A lone tryptophan sits among methionines and charged side chains on a largely helical face of the target, a rubrerythrin diiron-binding domain-containing protein from Bacillota. A 72-residue minibinder is modelled against this face. All structures and outcomes here come from computation, so each verdict reflects a predicted interface and not a measured affinity.

Target sequence: MSHVFSDLEGLRIAVEMERRGEAFYRRAAKISKSAETVALLESLAEDEQRHNAEFTRLYNEECERIENSKCDHAYDPETSAYLSAIAAEIIFPGGLMALRQTGFEDPEAVLLDAIASEKDSILFYTELAQRTHNDHARDVFNEITRQERNHMTWLMRRLDMLKNNPQ

Starting binder sequence: MIIEDFSEEELRRRVDTLFEVFQKFLEKRKEEGKPIDSLAAFFKLLNKGYDFFLENLDDDFEENLEEFFESQ

This is the structural model for those sequences.
Amino acid sequence: MSHVFSDLEGLRIAVEMERRGEAFYRRAAKISKSAETVALLESLAEDEQRHNAEFTRLYNEECERIENSKCDHAYDPETSAYLSAIAAEIIFPGGLMALRQTGFEDPEAVLLDAIASEKDSILFYTELAQRTHNDHARDVFNEITRQERNHMTWLMRRLDMLKNNPQ
Amino acid sequence: MIIEDFSEEELRRRVDTLFEVFQKFLEKRKEEGKPIDSLAAFFKLLNKGYDFFLENLDDDFEENLEEFFESQ
């Protein structure tokens, strides 16, 4: 039997993506030797924490809505397969967002991983915003996507500064 | 030009433009009946657009991005 993707599954994955992002940023901040980089990474971790809380709230609301209405807004099979493939690339072991265990001492590698992670989040949340049946969730996906673009900008600037002023 | 040459506000505007142009291209492909419909194609296209964006930071970047995506 095919697994069917839905608004609930999209929100569940968003919660996990933000949890992994927060953990990554906090661990990177603890190891970084640059005050400017620490400040950036801690700020990003706080944003990811707020995103996780917002998606968790939406997830719980969606659970409650389904229980009350007995209707899960499952997507058609083609859309479900597509979104499941995207999520698998981002979330599962060996995916783009795999939790880093070592190498946090290399600031250039950390920033590159961070930028890749932000691109993954932007891609996934944009796709969810276009397909969700929940207008409130759509607004949240779009706003958080905008914030992730800001994150990407800050990371790109920090990486460029690091590359142009090497040790 | 390098990223460090831009103000934070200008860099933010340019990153926003990258994603706006990307989204417009995706919508155009849907309208033409040729949607981007695989995971690999989405990541590849976005990553190519990002790499092109980094290499093309002049004042014409938005038009260059539009032409780049159209060539894909």
């Amino acid at each position: 039997m095919s697994h069917v993707f839905s608004d609930l599954e999209g929100l569940r994955i968003a919660v996990e993506m933000e949890r992994r992002g927060e953990a990554f940023y906090r661990r990177a901040a603890k190891i970084s030797k640059s005050a400017e980089t620490v400040a950036l990474l801690e700020s990003l971790a706080e944003d990811e924490q707020r995103h996780n809380a917002e998606f968790t709230r939406l997830y719980n609301e969606e659970c409650e809505r389904i229980e009350n209405s007995k209707c899960d807004h499952a997507y058609d099979p083609e859309t479900s397969a597509y979104l499941s493939a995207i999520a698998a690339e981002i979330i599962f072991p060996g995916g783009l967002m795999a939790l880093r265990q070592t190498g946090f001492e290399d600031p250039e590698a950390v920033l590159l991983d961070a930028i890749a992670s932000e691109k993954d989040s932007i891609l996934f949340y944009t796709e969810l915003a276009q397909r969700t049946h929940n207008d409130h969730a759509r607004d949240v996906f779009n706003e958080i996507t905008r914030q992730e673009r800001n994150h990407m900008t800050w990371l790109m600037r920090r990486l460029d500064m690091l590359k142009n002023n090497p040790q | 030009m390098i990223i460090e040459d831009f103000s934070e506000e200008e860099l933010r505007r340019r990153v926003d433009t990258l994603f706006e142009v990307f989204q417009k291209f995706l919508e155009k492909r849907k309208e033409e009946g040729k949607p981007i419909d695989s995971l690999a194609a989405f990541f590849k296209l976005l990553n190519k657009g990002y790499d092109f964006f980094l290499e093309n930071l002049d004042d014409d970047f938005e038009e260059n991005l539009e032409e780049f995506f159209e060539s894909q």

Each trial changes the binder and is compared with the template, the best design so far.

What does Phe43→Lys, in the binder's second helix, do to the starting design?

Predicted binding is reduced, and the template stays. Phe43 rests against target Glu89, Ile90, Leu96 and Leu123. The lysine variant cannot be placed reliably, so it is only an inference that this design misses the ring's nonpolar contacts.

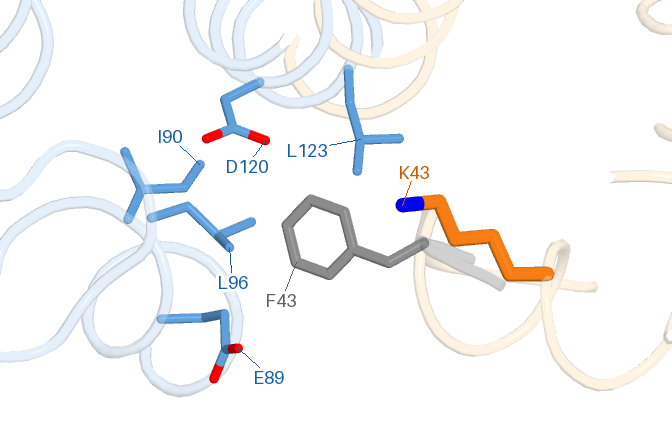
Phe43→Lys is laid onto the template's pose, with the old side chain gray, the new one orange, and target Glu89, Ile90, Leu96, Asp120 and Leu123 blue. The close-ups each come from a single predicted structure, whose polar contacts are dashed; the description keeps to bonds found in a majority of the models.

How do Glu8→Gln and Val15→Ala fare together in the first helix?

They greatly reduce predicted binding and are dropped. In the template, Glu8 lies against target Trp154 and hydrogen-bonds to it, while Val15 touches target Arg149 and Met156. Losing a charge or shrinking a nonpolar side chain could each matter, but the variant has no dependable pose and the changes are not separated.

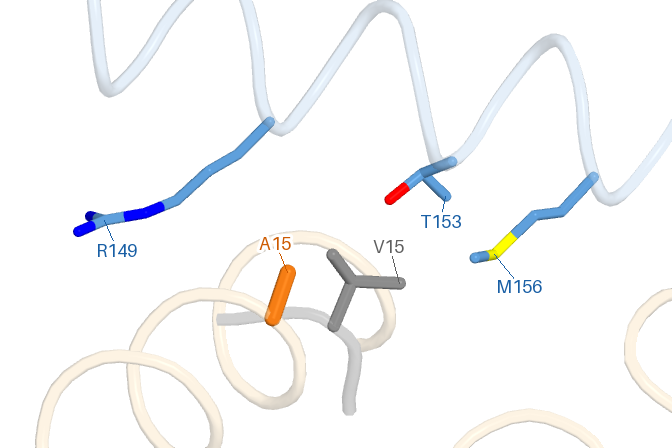
Val15→Ala is shown with target Arg149, Thr153 and Met156.

What follows from Leu11→Lys, also in the first helix?

Predicted binding is sharply reduced, so leucine remains. Leu11 sits against target Thr153, whereas no convincing complex emerges with lysine. A charged group may be costly where a leucine can shelter from water.

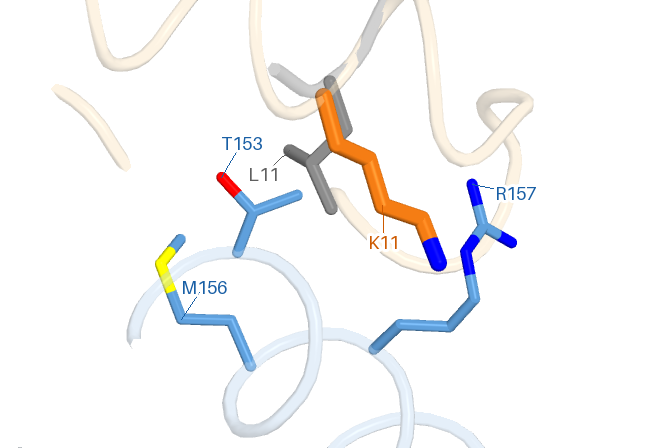
Leu11→Lys is overlaid on the template's pose beside target Thr153, Met156 and Arg157.

One position along, what is the effect of Arg12→Gln?

Predicted binding is improved, and Gln12 enters the template. Arginine hydrogen-bonds to target Asn150; glutamine bonds to both Asn150 and Thr153 and nestles against them. Binder Ile3 also gains a backbone hydrogen bond to target Arg157. The shorter, neutral amide plausibly fits better on a target helix that already carries arginines.

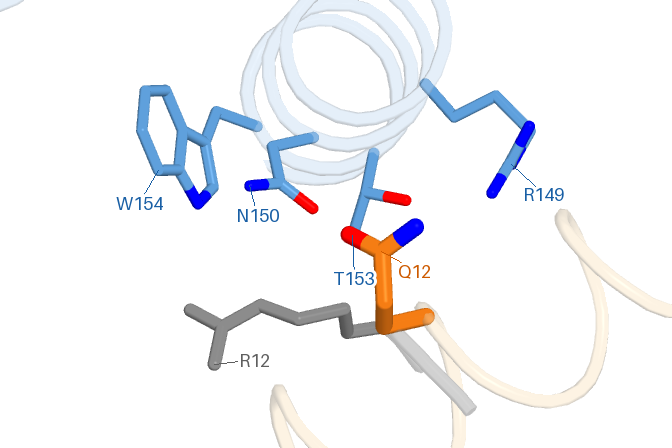
Arg12→Gln appears with target Arg149, Asn150, Thr153 and Trp154.

What about Phe6→Leu, in the loop before the first helix?

This change improves predicted binding and is carried forward. Both residues make a backbone hydrogen bond to target Arg157, an interaction that needs no particular side chain. The contacts do not explain the gain.

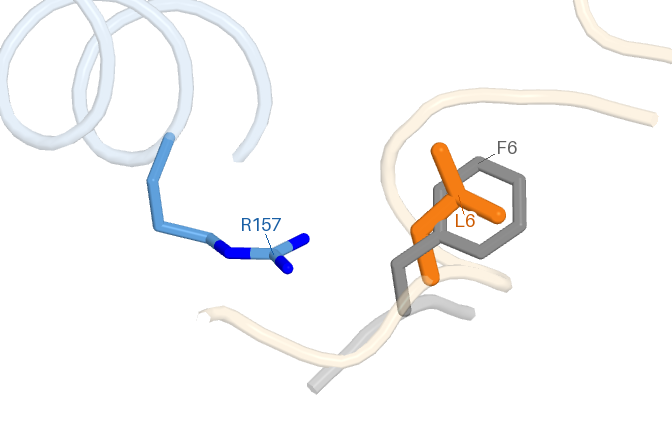
Phe6→Leu is drawn beside target Arg157.

How does the design respond to Tyr50→Glu in the second helix?

Predicted binding is reduced, and the template keeps Tyr50. The tyrosine lies across target Lys119, Met152 and Met156, while glutamate offers only a salt bridge to Lys119. Binder Phe22 and Phe42 also lose touch with target Leu123 and Tyr82, respectively. The charge pair apparently cannot replace a ring covering the methionines.

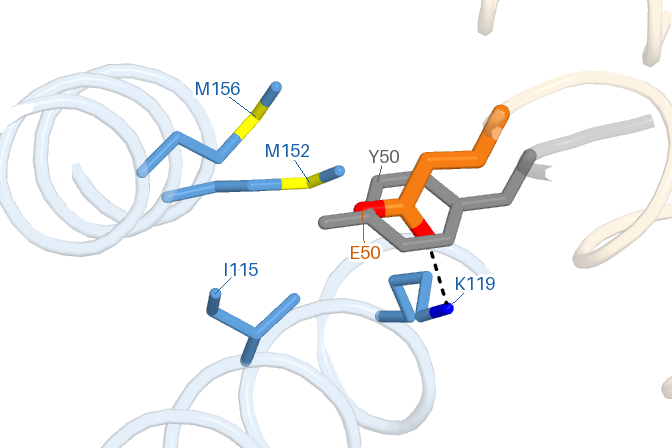
Tyr50→Glu is shown among target Ile115, Lys119, Met152 and Met156.

What happens when Asp16→Thr in the first helix accompanies Ile36→Val in the loop after it?

The pair reduces predicted binding and is set aside. Asp16 forms a salt bridge with target Arg149, which becomes a hydrogen bond with neutral threonine. Ile36 grazes target Tyr82, and valine makes no lasting contact. Among other shifts, binder Gln12 loses hydrogen bonds to target Thr153 and the Arg149 backbone. The missing charge pair is a plausible cause, though neither change is tested alone.

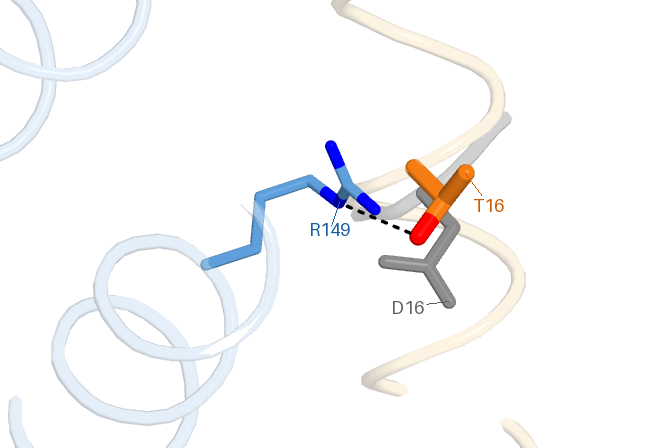
Asp16→Thr appears next to target Arg149.

Where does Glu8→Trp, early in the first helix, leave the design?

With tryptophan, predicted binding is reduced, so Glu8 stays. The large ring leans on target Thr153 and Trp154 but gives up glutamate's hydrogen bond to Trp154. Hydrogen bonds from binder Gln12 to target Asn150 and binder Gln23 to target Gln130 also vanish. The added packing seems not to repay these polar losses.

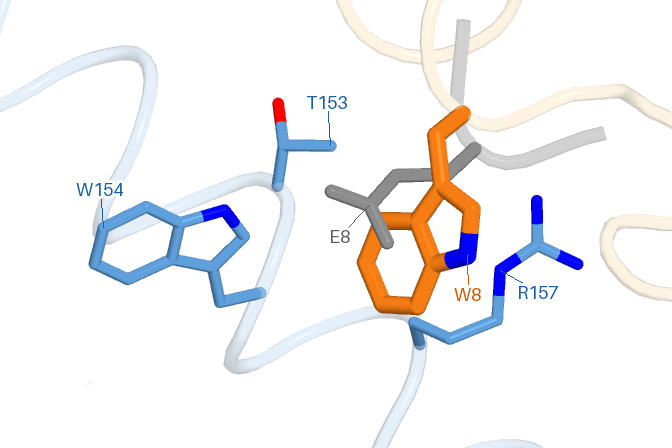
Glu8→Trp is drawn with target Thr153, Trp154 and Arg157.

What comes of Leu46→Phe in the second helix?

Predicted binding is greatly improved, making this variant the template. Leucine only brushes target Lys119 and Leu123, whereas phenylalanine settles against both. Nearby contacts rearrange, with binder Phe19 moving from target Lys119 to Leu123 and binder Phe42 from target Tyr82 to Glu127. The larger ring probably fills a gap between the target's leucine and the hydrocarbon stem of its lysine.

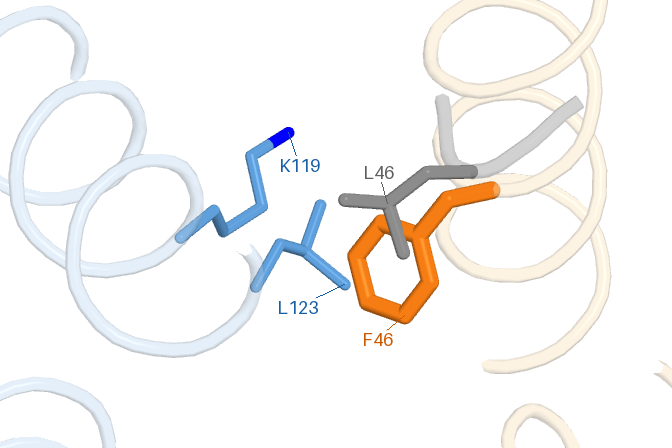
Leu46→Phe is shown against target Lys119 and Leu123.

At the same position, how does Phe46→Glu compare?

It strongly reduces predicted binding, and Phe46 is retained. Glutamate still touches target Lys119, but it loses Leu123 and brings its negative charge close to target Asp120. Lost nonpolar contact and repulsion probably both contribute, and a neighbouring lysine is no guarantee of a salt bridge.

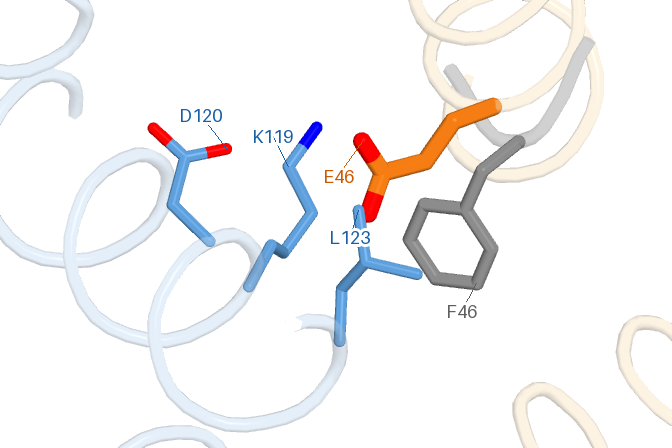
Phe46→Glu appears with target Lys119, Asp120 and Leu123.

What does Ser7→Tyr do in the loop leading into the first helix?

Predicted binding is greatly reduced, leaving serine in place. Ser7 makes a backbone hydrogen bond to target Arg157, which tyrosine hardly reaches, and binder Leu11 also loses contact with that arginine. A bulky side chain may keep the loop from presenting its backbone to the target.

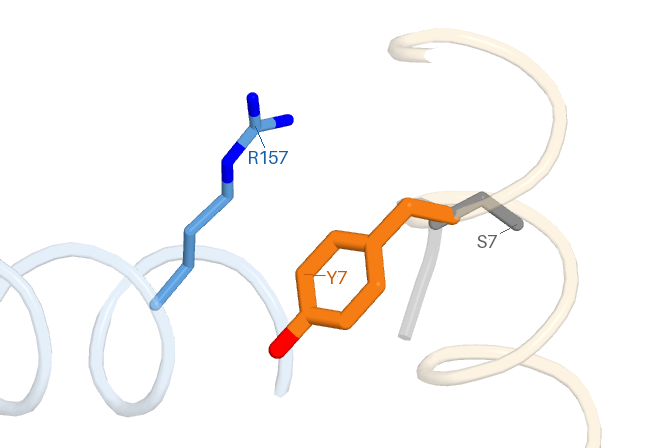
Ser7→Tyr is drawn next to target Arg157.

How does Leu11→Asn fare in the first helix?

Predicted binding is reduced by a wide margin, and the change is discarded. In this template Leu11 fits against target Thr153, Met156 and Arg157; the asparagine variant has no trustworthy placement. Since both charged lysine and neutral asparagine do badly here, the position appears to need nonpolar bulk.

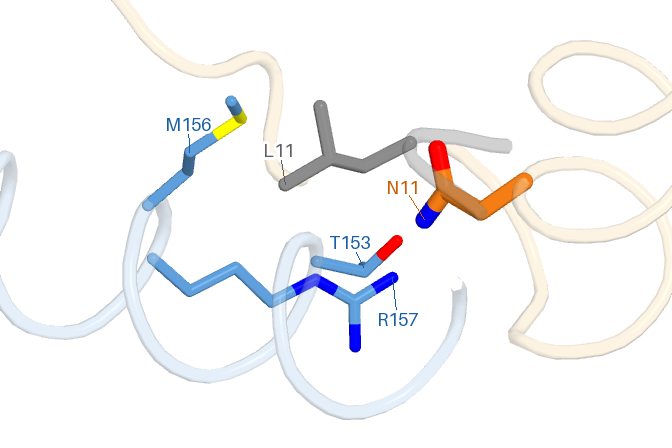
Leu11→Asn is shown with target Thr153, Met156 and Arg157.

What results from pairing Phe42→Lys with Phe43→Ile in the second helix?

Predicted binding is improved, and both changes join the template. Phe42 touches target Ile86, Leu123 and Glu127. Lysine instead forms a salt bridge with Glu127 and a hydrogen bond with target Tyr82, although it approaches the like charge of target Arg131. At position 43, isoleucine keeps target Leu123 and exchanges Ile86, Glu89 and Ile90 for Leu96 and Asp120. Binder Leu39 also shifts onto target Leu123 and Phe124. The gain could come from the polar links, the repacking or both.

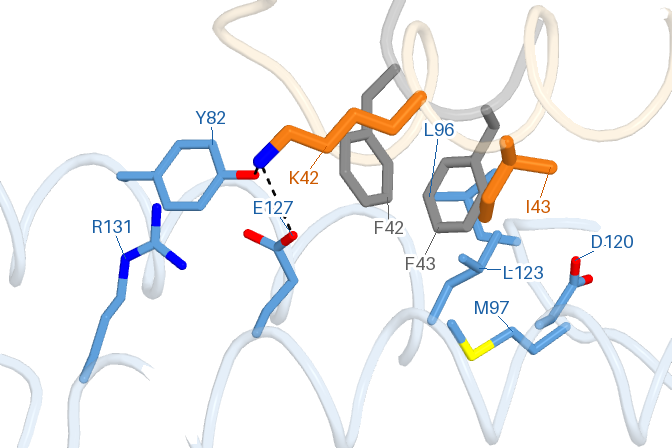
Phe42→Lys and Phe43→Ile appear among target Tyr82, Leu96, Met97, Asp120, Leu123, Glu127 and Arg131.

What is the effect of Phe19→Gly in the first helix?

It sharply reduces predicted binding, so the template stands. Phe19 spans target Ile122, Leu123, Arg149 and Met152, and without it the binder's position is uncertain. Glycine presumably leaves a hollow in the interface and may also loosen the helix.

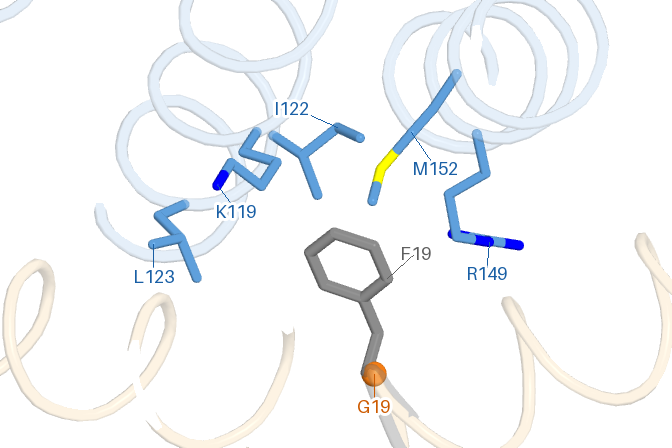
Phe19→Gly is laid onto the template's pose with target Lys119, Ile122, Leu123, Arg149 and Met152.

And Asp37→Lys, a charge reversal in the loop before the second helix?

Predicted binding is essentially unchanged, and the template keeps Asp37. Either side chain only skims target Tyr82, which suggests that charge matters little at this edge of the interface.

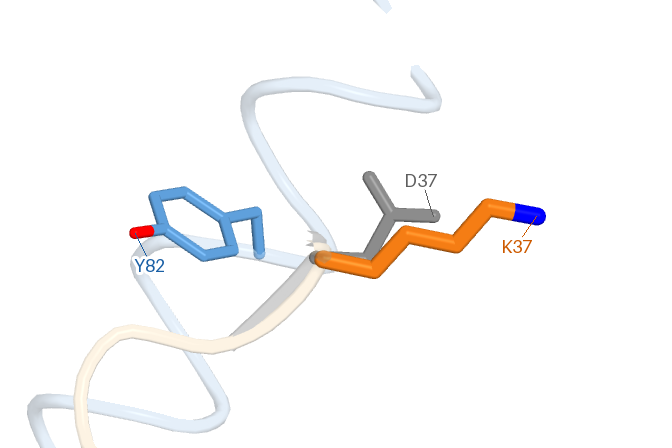
Asp37→Lys is drawn beside target Tyr82.

Back in the first helix, what does Phe19→Gln do?

Predicted binding is greatly reduced, and Phe19 stays. No reliable pose shows glutamine taking over the ring's contacts with target Ile122, Leu123, Arg149 and Met152. Glutamine suits helices far better than glycine does, so the loss of a large nonpolar surface is the likelier explanation for both results.

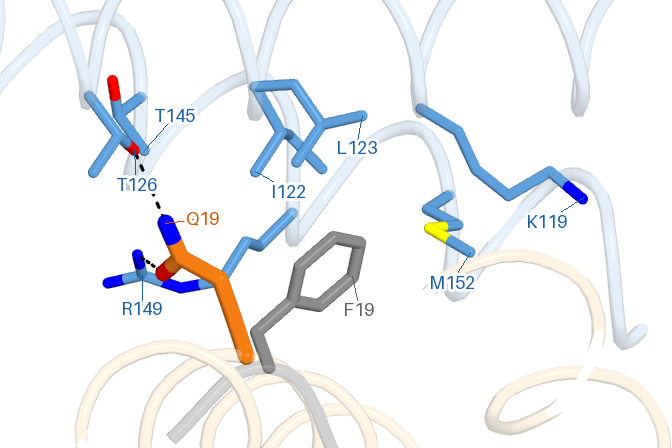
Phe19→Gln is shown among target Lys119, Ile122, Leu123, Thr126, Thr145, Arg149 and Met152.

How do Gln12→Thr and Lys42→Asp, one in each of these helices, work together?

Together they reduce predicted binding, and neither is kept. Threonine preserves the hydrogen bond to target Thr153 but lacks glutamine's reach to Asn150 and the Arg149 backbone. Aspartate holds no steady contact, giving up lysine's links to target Tyr82 and Glu127. Backbone bonds from binder Ile3 and Ser7 to target Arg157 disappear too. Either shorter side chain could be responsible.

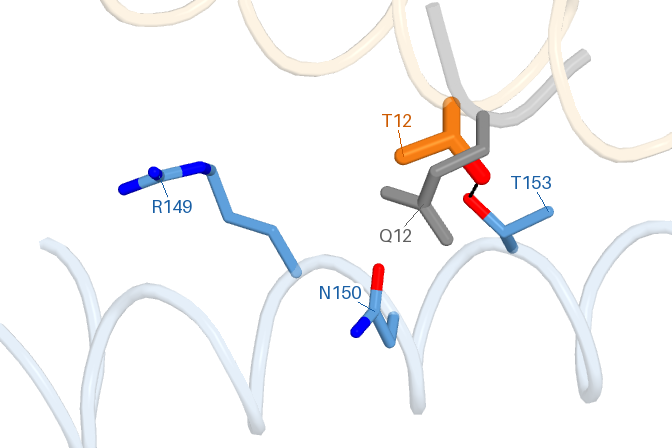
Gln12→Thr appears with target Arg149, Asn150 and Thr153.

What happens with Ile43→Lys in the second helix?

Predicted binding is about unchanged, so Ile43 remains. Isoleucine touches target Leu96, Asp120 and Leu123; lysine leaves the leucines but forms a salt bridge with Asp120, perhaps an even trade. Lysine here reduces predicted binding in the starting design, but there it replaces phenylalanine among different neighbours. The cost of a residue appears to depend on what it displaces and what surrounds it.

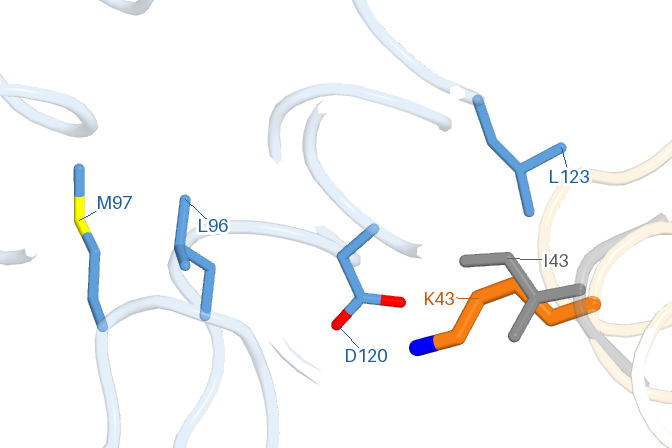
Ile43→Lys is drawn with target Leu96, Met97, Asp120 and Leu123.

The best design overall carries Phe6→Leu, Arg12→Gln, Phe42→Lys, Phe43→Ile and Leu46→Phe. Its interface is modelled with confidence, and its predicted binding is greatly improved over the start.

Final binder sequence: MIIEDLSEEELQRRVDTLFEVFQKFLEKRKEEGKPIDSLAAKIKLFNKGYDFFLENLDDDFEENLEEFFESQ

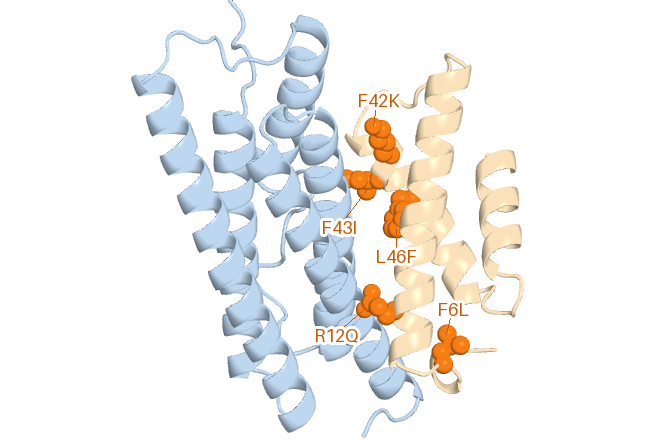
The whole final complex shows the target in pale blue and the binder in pale orange, with side chains that differ from the start as orange spheres.

Against this target, the predictions favor a nonpolar core built on binder Leu11, Phe19, Phe46 and Tyr50. Leucine suits the patch around target Thr153 and Met156, while the aromatic rings cover target Lys119, Ile122, Leu123 and Met152. Every polar or charged replacement tried at these positions reduces predicted binding.

Around that core, they favor polar side chains matched to their partners: binder Glu8 with target Trp154, and binder Gln12 with target Asn150 and Thr153. Salt bridges from binder Asp16 to target Arg149 and binder Lys42 to target Glu127 also look useful, though that evidence comes from paired changes. The binder loop beside target Arg157 does better with leucine at 6 and a small serine at 7, while position 43 accepts isoleucine or lysine in the final setting. Above all, the predictions argue against stripping nonpolar bulk from binder position 11 or 19, crowding position 7, or placing an acid at 46 next to target Asp120.